# Tuning an antibody Fv against CutA

The target was the divalent-cation tolerance protein CutA from a Nitrososphaerota archaeon: MGPIPDLLTVSLWLVLTTIRRAKAAPLAKAAVKRRLAACGSISQVRSIYSWKRTLRDEAEALIIFKTTKEKVPQLRTFLEKEHPYETPEIIEVEVARVNAQYLSWVVESVAA

The starting binder was an antibody Fv with heavy and light variable domains: VH: EVQLVESGGGLVQPGGSLRLSCAASGFTASEHFIHWVRQAPGKGLEWVGAILQNMKMWNYADSVKGRFTISADTSKNTAYLQMNSLRAEDTAVYYCARFEPGPRKPRKDYWGQGTLVTVSS VL: DIQMTQSPSSLSASVGDRVTITCRASQVIDNALAWYQQKPGKAPKLLIYAASKLQSGVPSRFSGSGSGTDFTLTISSLQPEDFATYYCQQFSVFLVTFGQGTKVEIK

Predicted structure:
């Protein structure tokens, strides 16, 4: 077992998903309670897309989960299982820069 | 109320070993970074290292790498600083501290009272 | 890794004087900087966090400014209780670095 050179490198990751508005808060609360994310910010969005040759225009919620790199796989698995959509949006974004005080809070929040 | 209490300081010969304790109360120590900071007599503050037990994260200042080890015992809510191969320049008051970030609230610091380590022949 | 350089190392000032202490980081740390006051025999006391935010209970004569690499602590009108040693501190998740300190003495 060689050294782990990235132990001194901590990063913030965002995980984005869209969901029916009524389901957003319960999903976000479950993820945070399980310490899979420090925070799940919910915003109202309007989703316009084409499906089966029909243009759709739907009211949804966007959840932005804030978490650490090592928690992303567990959060992905949780969303694959618990998200009510057949093919849910699960977009994982590595954050290029974040203020250190916020990142420290994120790390401690998922350590509980 | 949040408290940190250091213990285990004393007189030790060069090359010797000593273990310091940081007993925490009012919070669960394994969920937070616990820092060790030292101050040699008449000198400034020097960060020694830190641990976050639940995430298995730790780091050390270059001046102590290879000689000092930070650990924790969750059942006793206590962090430890194991100091080996002690040198005269390790003589200092050793503090443990928690630097609580507050992204939606003001930052808070918690410091212990310090414990004196003297390395002398 | 990150070095914090304070200036001056010490200064003498009179009650009522404006005192300025600077701190320079060896690399960009944005606003992740705190200022501490320490009196003999006591643990350090947090004065300012996030470069410019005043801690609760700290007199308004203390102020902090700067971002990036250059930071300043100002005491607008020095009081007798302000004679102490002052430290800057950079904060990151896995690394904390203190400046070497500035001792403020009565002239």
């Amino acid at each position: 077992m060689g050294p782990i050179p990235d132990l001194l490198t901590v990063s913030l990751w965002l995980v984005l998903t869209t969901i029916r508005r009524a389901k957003a808060a319960p999903l976000a609360k479950a993820a945070v309670k399980r310490r899979l994310a420090a925070c799940g910010s919910i915003s109202q969005v309007r989703s316009i897309y084409s499906w089966k040759r029909t243009l759709r225009d739907e009211a949804e919620a966007l959840i932005i989960f804030k978490t650490t790199k090592e928690k992303v796989p567990q959060l992905r698995t949780f969303l694959e299982k618990e998200h009510p959509y057949e093919t849910p949006e699960i977009i994982e974004v590595e954050v290029a820069r974040v203020n250190a005080q916020y990142l420290s809070w994120v790390v401690e929040s998922v350590a509980a | 109320e949040v408290q940190l209490v250091e213990s285990g300081g004393g007189l030790v010969q060069p090359g010797g070993s000593l273990r310091l304790s940081c007993a925490a109360s009012g919070f669960t120590a394994s969920e937070h970074f616990i820092h060790w900071v030292r101050q040699a007599p008449g000198k400034g503050l020097e960060w020694v290292g830190a641990i976050l037990q639940n995430m298995k994260m730790w780091n050390y200042a270059d001046s102590v790498k290879g000689r000092f080890t930070i650990s924790a015992d969750t059942s006793k809510n206590t962090a430890y600083l194991q100091m080996n191969s002690l040198r005269a320049e390790d003589t200092a008051v050793y503090y443990c501290a928690r630097f609580e970030p507050g992204p939606r609230k003001p930052r808070k610091d918690y410091w212990g009272q310090g414990t004196l380590v003297t390395v002398s022949s | 890794d990150i070095q914090m350089t304070q200036s001056p190392s010490s200064l003498s000032a009179s009650v009522g004087d404006r005192v300025t202490i600077t701190c320079r980081a060896s690399q960009v740390i944005d606003n992740a900087l705190a200022w501490y006051q320490q009196k003999p025999g006591k643990a350090p006391k947090l004065l300012i966090y996030a470069a410019s935010k005043l801690q609760s209970g700290v007199p308004s004569r203390f102020s902090g400014s700067g971002s990036g690499t250059d930071f300043t602590l100002t005491i607008s009108s020095l009081q007798p209780e302000d004679f102490a040693t002052y430290y800057c501190q950079q904060f990151s998740v896995f690394l904390v670095t203190f400046g070497q300190g500035t001792k403020v003495e009565i002239k």

The site centred on the target's C-terminal helix, from A100 to A111, with neighbouring R97 and A112 and an N-terminal stretch including I4, P5, L7 and V10. Broadly, the light chain met the beginning of the helix and the heavy chain its middle and end.

Binder residues are labelled heavy or light and numbered sequentially along each chain. All structures and binding outcomes here were predicted by computer, and none was measured. Each design was made from, and compared with, the best so far, called the incumbent.

## 1. Light A32P

Light A32, in CDR-L1, grazed target A100 and Q101 before its replacement by proline. In summary, the substitution was a predicted setback, and it was dropped.

Proline made no lasting contact, and light N31 lost its hydrogen bond to target Q101 while settling against A100. The rigid ring may have distorted the loop that positioned this neighbour.

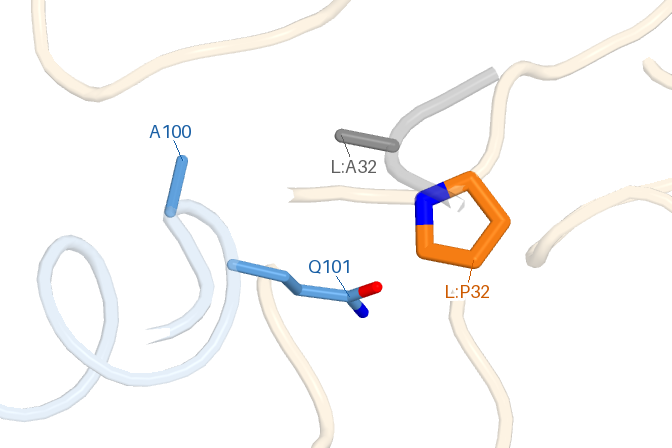
Light A32P beside target A100 and Q101, with the old side chain gray, the new one orange and target residues blue. Throughout, dashed lines are the polar contacts of just the one model drawn; the discussion ignores those that don't recur across predictions.

## 2. Heavy H32K and light A32S

Heavy H32, in CDR-H1, lay against target E108 and hydrogen-bonded to it, while light A32 skimmed target A100 and Q101. As long as lysine and serine were included together, the binder was predicted to outbind the incumbent, and both were carried forward.

Lysine stayed against target E108 without the hydrogen bond, and serine's contacts remained faint. Light D30 traded its salt bridge to target R97 for contact with N99 and a hydrogen bond to the A100 backbone. Light F91 gained target Q101, while light V93 lost target V10. A positive charge near glutamate and a small polar group near glutamine were both plausible benefits, but neither was isolated.

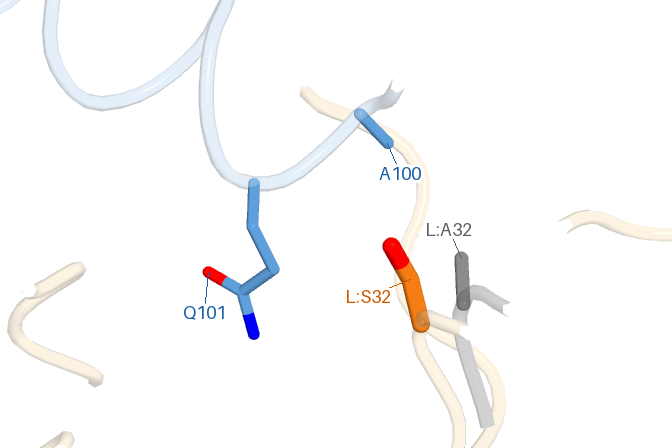
Light A32S beside target A100 and Q101.

## 3. Light S32I and light F91Y

Light S32 brushed target A100 and Q101, and light F91, in CDR-L3, rested on those residues and target S104. The pair was noted to weaken predicted affinity greatly, so the incumbent stood.

Both new side chains made only glancing contact. Light D30 returned to target R97 at the expense of N99 and A100, and heavy K32 lost target E108. Enlarging two residues facing the same patch probably crowded it.

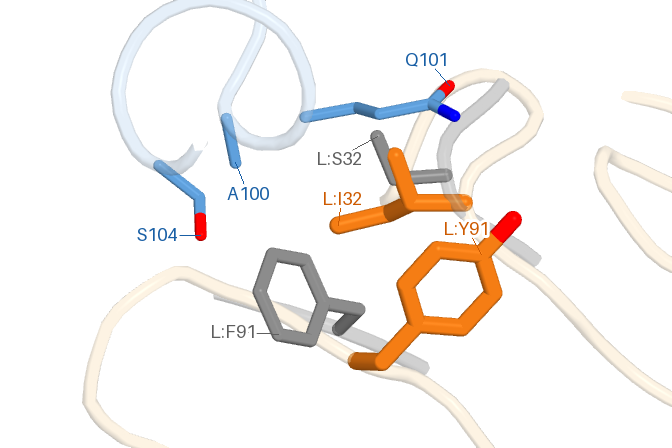
Light F91Y and S32I near target A100, Q101 and S104.

## 4. Light D30Y and light F91S

Light D30, in CDR-L1, touched target N99 and hydrogen-bonded to the A100 backbone, while light F91 covered target A100, Q101 and S104. With tyrosine and serine in their places, predicted binding weakened, and neither was kept.

Tyrosine only just reached target R97, and serine scarcely met A100, although light V93 regained target V10. Losing the hydrogen bond, the aromatic packing or both could have explained the decline.

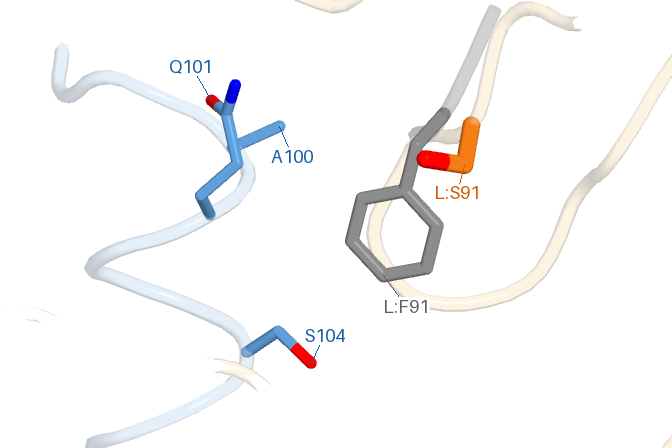
Light F91S facing target A100, Q101 and S104.

## 5. Light D30S

This design changed only the aspartate that engaged target N99 and the A100 backbone. With light D30S, the modelled complex seemed more loosely bound, and the incumbent remained.

Serine stayed faintly in touch with both residues but lacked the hydrogen bond. Polarity alone was apparently insufficient, suggesting that aspartate's reach or charge mattered.

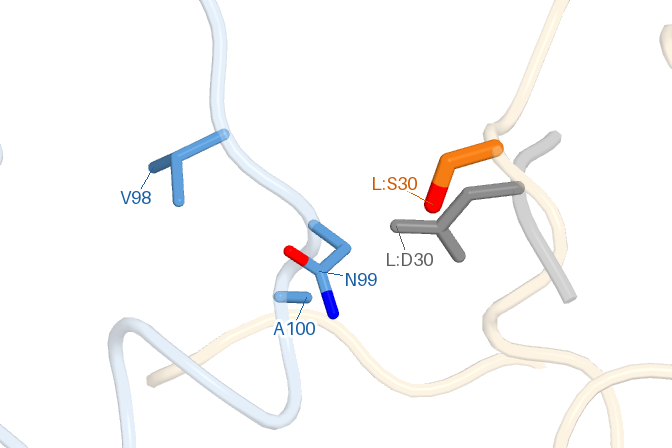
Light D30S alongside target V98, N99 and A100.

## 6. Heavy P103L

Heavy P103, in CDR-H3, sat against the aromatic target residues Y102 and W105. The call for leucine was that predicted binding was about flat, so proline stayed.

Leucine retained those contacts and added target Q101, and heavy M55 reached target K71. However, heavy P101 lost target E108, and heavy E100 came close to that like-charged residue. Repulsion may have offset the extra packing.

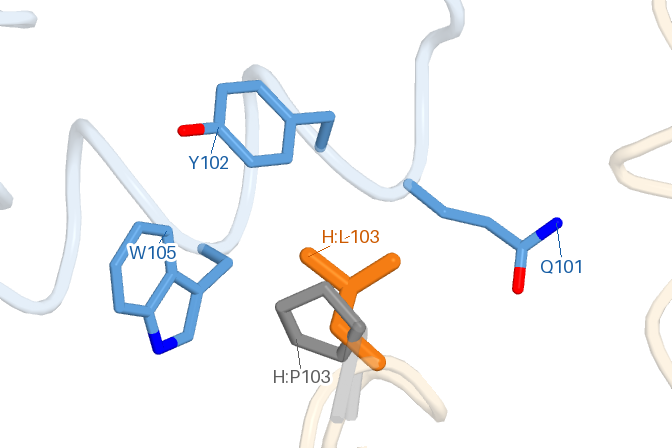
Heavy P103L with target Q101, Y102 and W105.

## 7. Heavy L52Y and heavy W58L

In CDR-H2, heavy L52 leaned on target A111, and heavy W58 on target I4 and P5. In sum, substituting both was a large predicted setback, and the pair was discarded.

The binder could not be placed reliably, so no new contacts could be interpreted. Tyrosine might have been too bulky for the helix end, but this remained conjecture.

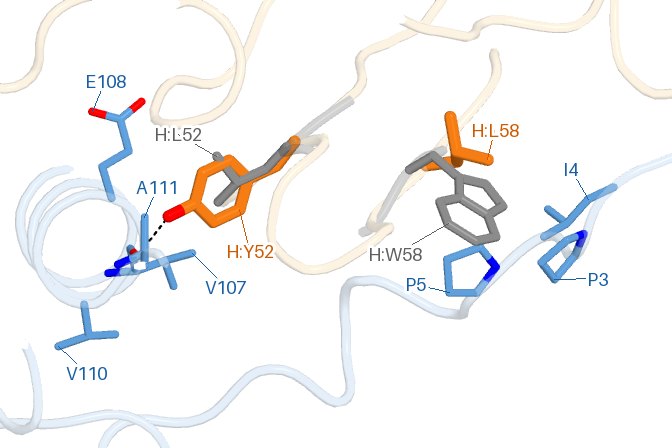
Heavy W58L and L52Y with target residues including I4, P5, V107 and A111.

## 8. Heavy W58I

Here the tryptophan against target I4 and P5 was replaced on its own. With isoleucine included, the binder was expected to track the incumbent closely, and the substitution was not adopted.

Isoleucine had no persistent target contact, while light V93 recovered target V10. The large ring therefore seemed dispensable. This cast suspicion on heavy L52Y in design 7, although leucine and isoleucine at heavy 58 need not behave alike.

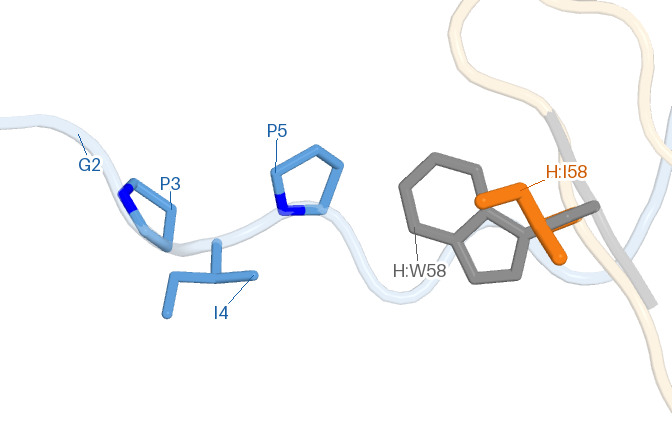
Heavy W58I near target G2, P3, I4 and P5.

## 9. Heavy N54Y and heavy M55S

Heavy N54, in CDR-H2, touched target A111 and hydrogen-bonded to its backbone, while heavy M55 lay over target V110 and A111. These substitutions lowered predicted affinity for the target and were set aside.

Tyrosine contacted target A111 and A112 without the hydrogen bond, and serine hardly reached A111. A new salt bridge from heavy E31 to target R35 did not compensate. The helix end probably favored the original combination of amide and flexible hydrophobic chain, though their contributions could not be separated.

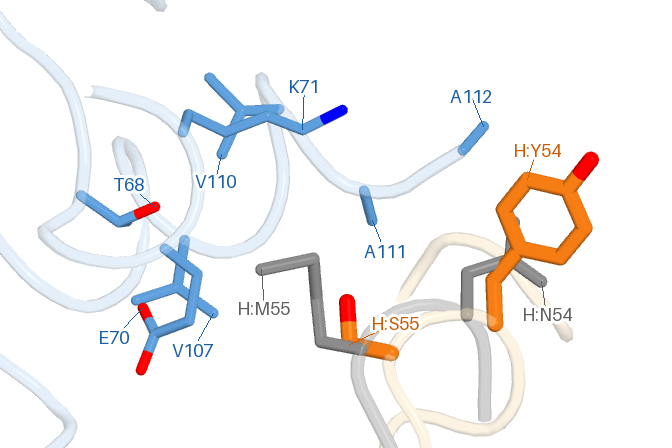
Heavy M55S and N54Y with target residues including V110, A111 and A112.

## 10. Light F91Y

This substitution added only a hydroxyl to the ring that covered target A100, Q101 and S104. With light F91Y, computed binding weakened, and phenylalanine was retained.

Tyrosine contacted and hydrogen-bonded to target Q101 but gave up A100 and S104. As serine had also suggested, broad nonpolar coverage seemed more valuable here than a polar group. The decline was smaller than in design 3, implying that light S32I had added to that loss.

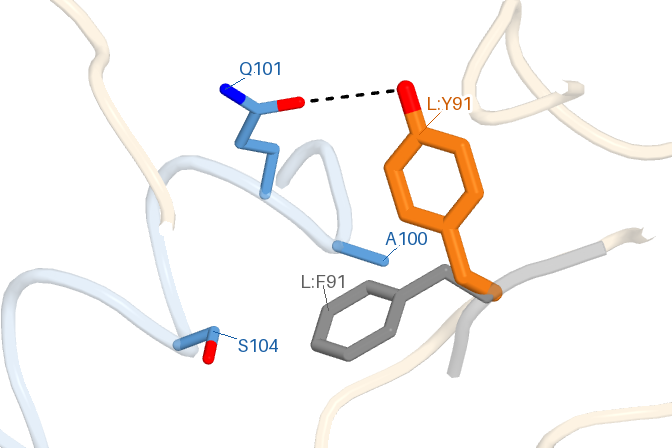
Light F91Y beside target A100, Q101 and S104.

## 11. Light F94G

Light F94, in CDR-L3, rested against target V10, and glycine removed its side chain entirely. With light F94G, the modelled complex seemed more tightly bound, and this design became the incumbent.

Glycine merely grazed target L7, but heavy M57 now packed against that residue. Removing the ring may have made room for the heavy chain to meet the target's N-terminal stretch, or glycine may have relaxed the loop.

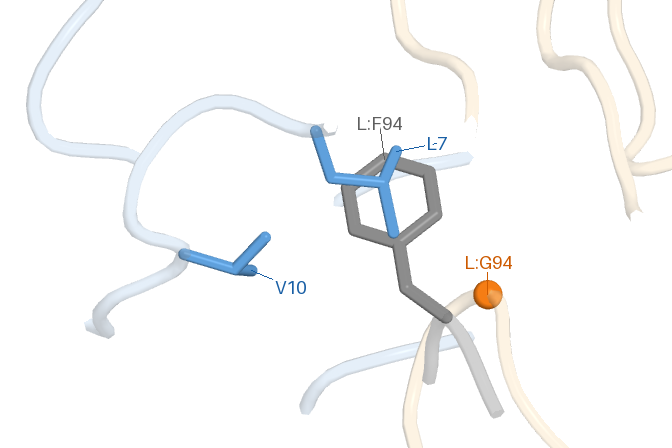
Light F94G near target L7 and V10.

## 12. Heavy M57L and heavy W58I

In CDR-H2 of the new incumbent, heavy M57 contacted target L7 and V10, and heavy W58 contacted target P5. The call for this pair was essentially unchanged predicted binding, and neither was carried forward.

Leucine held target V10 but not L7, and isoleucine found no steady partner. This edge of the interface appeared to tolerate other hydrophobic side chains.

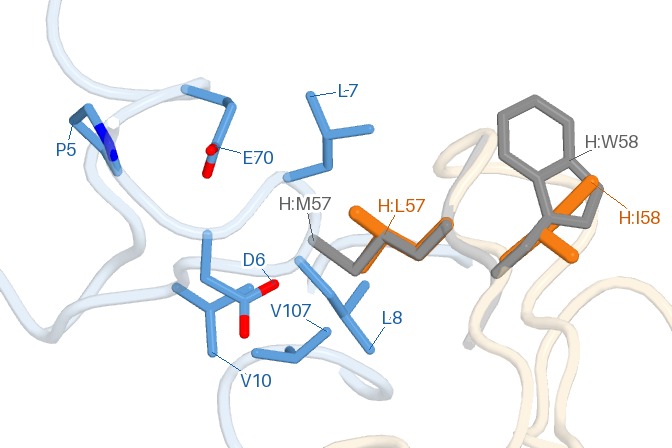
Heavy M57L and W58I with target residues including P5, L7 and V10.

## 13. Heavy P101F

Heavy P101, in CDR-H3, lay against target S104 and W105. In summary, phenylalanine was a predicted improvement, and it joined the incumbent.

The ring contacted target Q101 and S104, leaving W105. Light N31 gained a hydrogen bond to target Q101 and heavy E31 reached target A111, while light F91 lost target Q101 and light D30 lost target N99. Phenylalanine may have fitted this helix face better, though releasing proline's backbone constraint could also have helped.

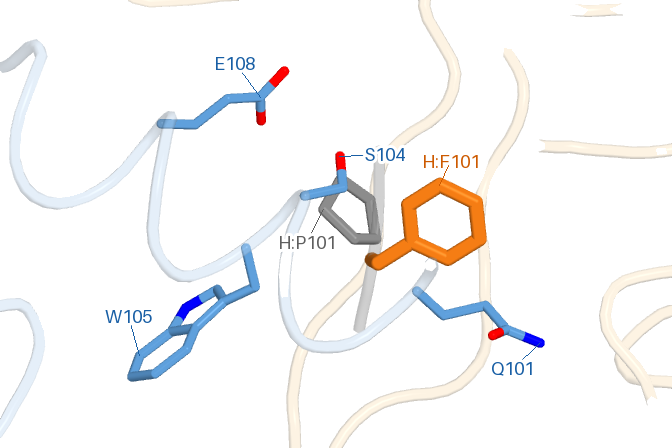
Heavy P101F with target Q101, S104, W105 and E108.

## 14. Light V93N

Light V93, in CDR-L3, nestled among target V10, L103 and S104. As long as asparagine occupied this position, the binder was predicted to underperform the incumbent, so valine stayed.

Asparagine kept only target L103. Heavy L52 gained target V107, but heavy E31, W58 and Y60 lost target A111, P5 and I4, respectively. An amide was probably ill suited to this largely hydrophobic patch, where it would shed water with little in return.

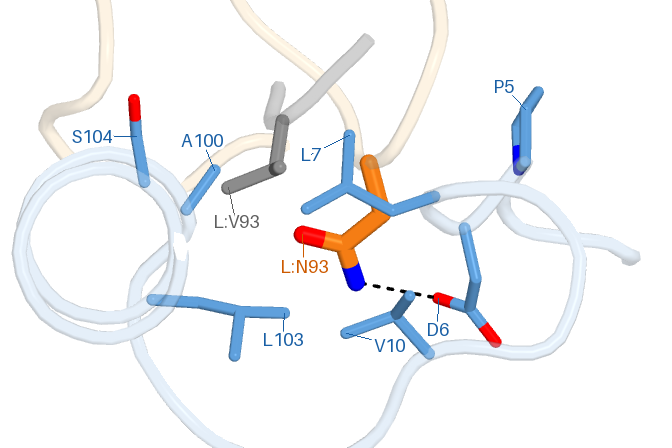
Light V93N among target residues including V10, L103 and S104.

## 15. Heavy F101W

Heavy F101 spanned target Q101 and S104 before being enlarged to tryptophan. The substitution was noted to weaken predicted affinity, and it was rejected.

Tryptophan retained target Q101 but lost S104, and heavy E31 parted from target A111. Since phenylalanine surpassed both proline and tryptophan, shape seemed to matter more than sheer size.

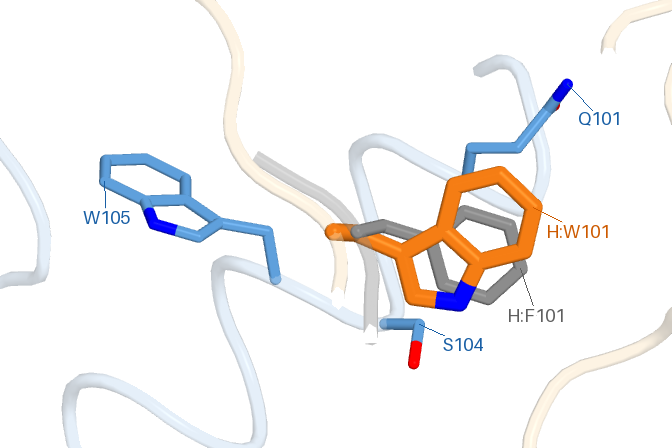
Heavy F101W beside target Q101, S104 and W105.

## The resulting binder and what CutA favored

The best overall was design 13: VH: EVQLVESGGGLVQPGGSLRLSCAASGFTASEKFIHWVRQAPGKGLEWVGAILQNMKMWNYADSVKGRFTISADTSKNTAYLQMNSLRAEDTAVYYCARFEFGPRKPRKDYWGQGTLVTVSS VL: DIQMTQSPSSLSASVGDRVTITCRASQVIDNSLAWYQQKPGKAPKLLIYAASKLQSGVPSRFSGSGSGTDFTLTISSLQPEDFATYYCQQFSVGLVTFGQGTKVEIK

It carried heavy H32K and P101F with light A32S and F94G. Its predicted binding was far better than the starting binder's, and its interface was modelled with confidence.

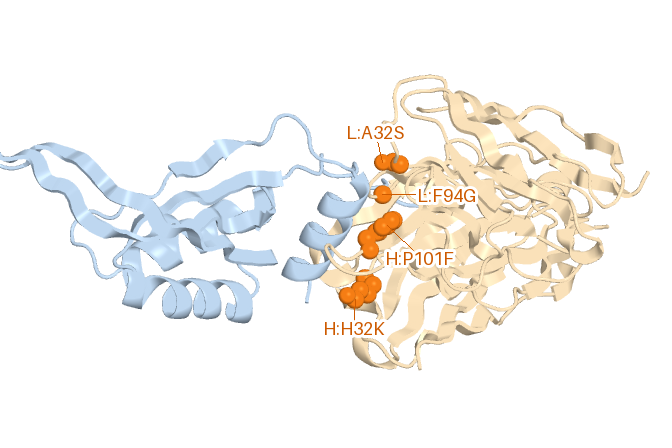
The whole final complex, with the target pale blue, the binder pale orange and side chains that differ from the start as orange spheres.

At the beginning of the target helix, the predictions favored compact polar residues. In the final model, light D30 formed a salt bridge with target R97, and light N31 and S32 hydrogen-bonded to target Q101. Along the helix they favored fitted nonpolar groups: phenylalanine at light 91 and heavy 101 around target S104, valine at light 93 against target V10 and L103, and proline or leucine at heavy 103 against target Y102 and W105.

Toward the helix end, heavy K32 and F33 met target E108, while heavy L52, N54 and M55 surrounded target A111 with hydrophobic packing and a backbone hydrogen bond, although none of these was tested alone. Near the target's N-terminal stretch, glycine was preferred to phenylalanine at light 94, and heavy 57 and 58 were tolerant.

The predictions disfavored proline, and probably isoleucine, at light 32, loss of the aspartate at light 30, added polarity at light 91 or 93, and tryptophan at heavy 101. They also disfavored the paired substitutions that placed tyrosine at heavy 52 or 54.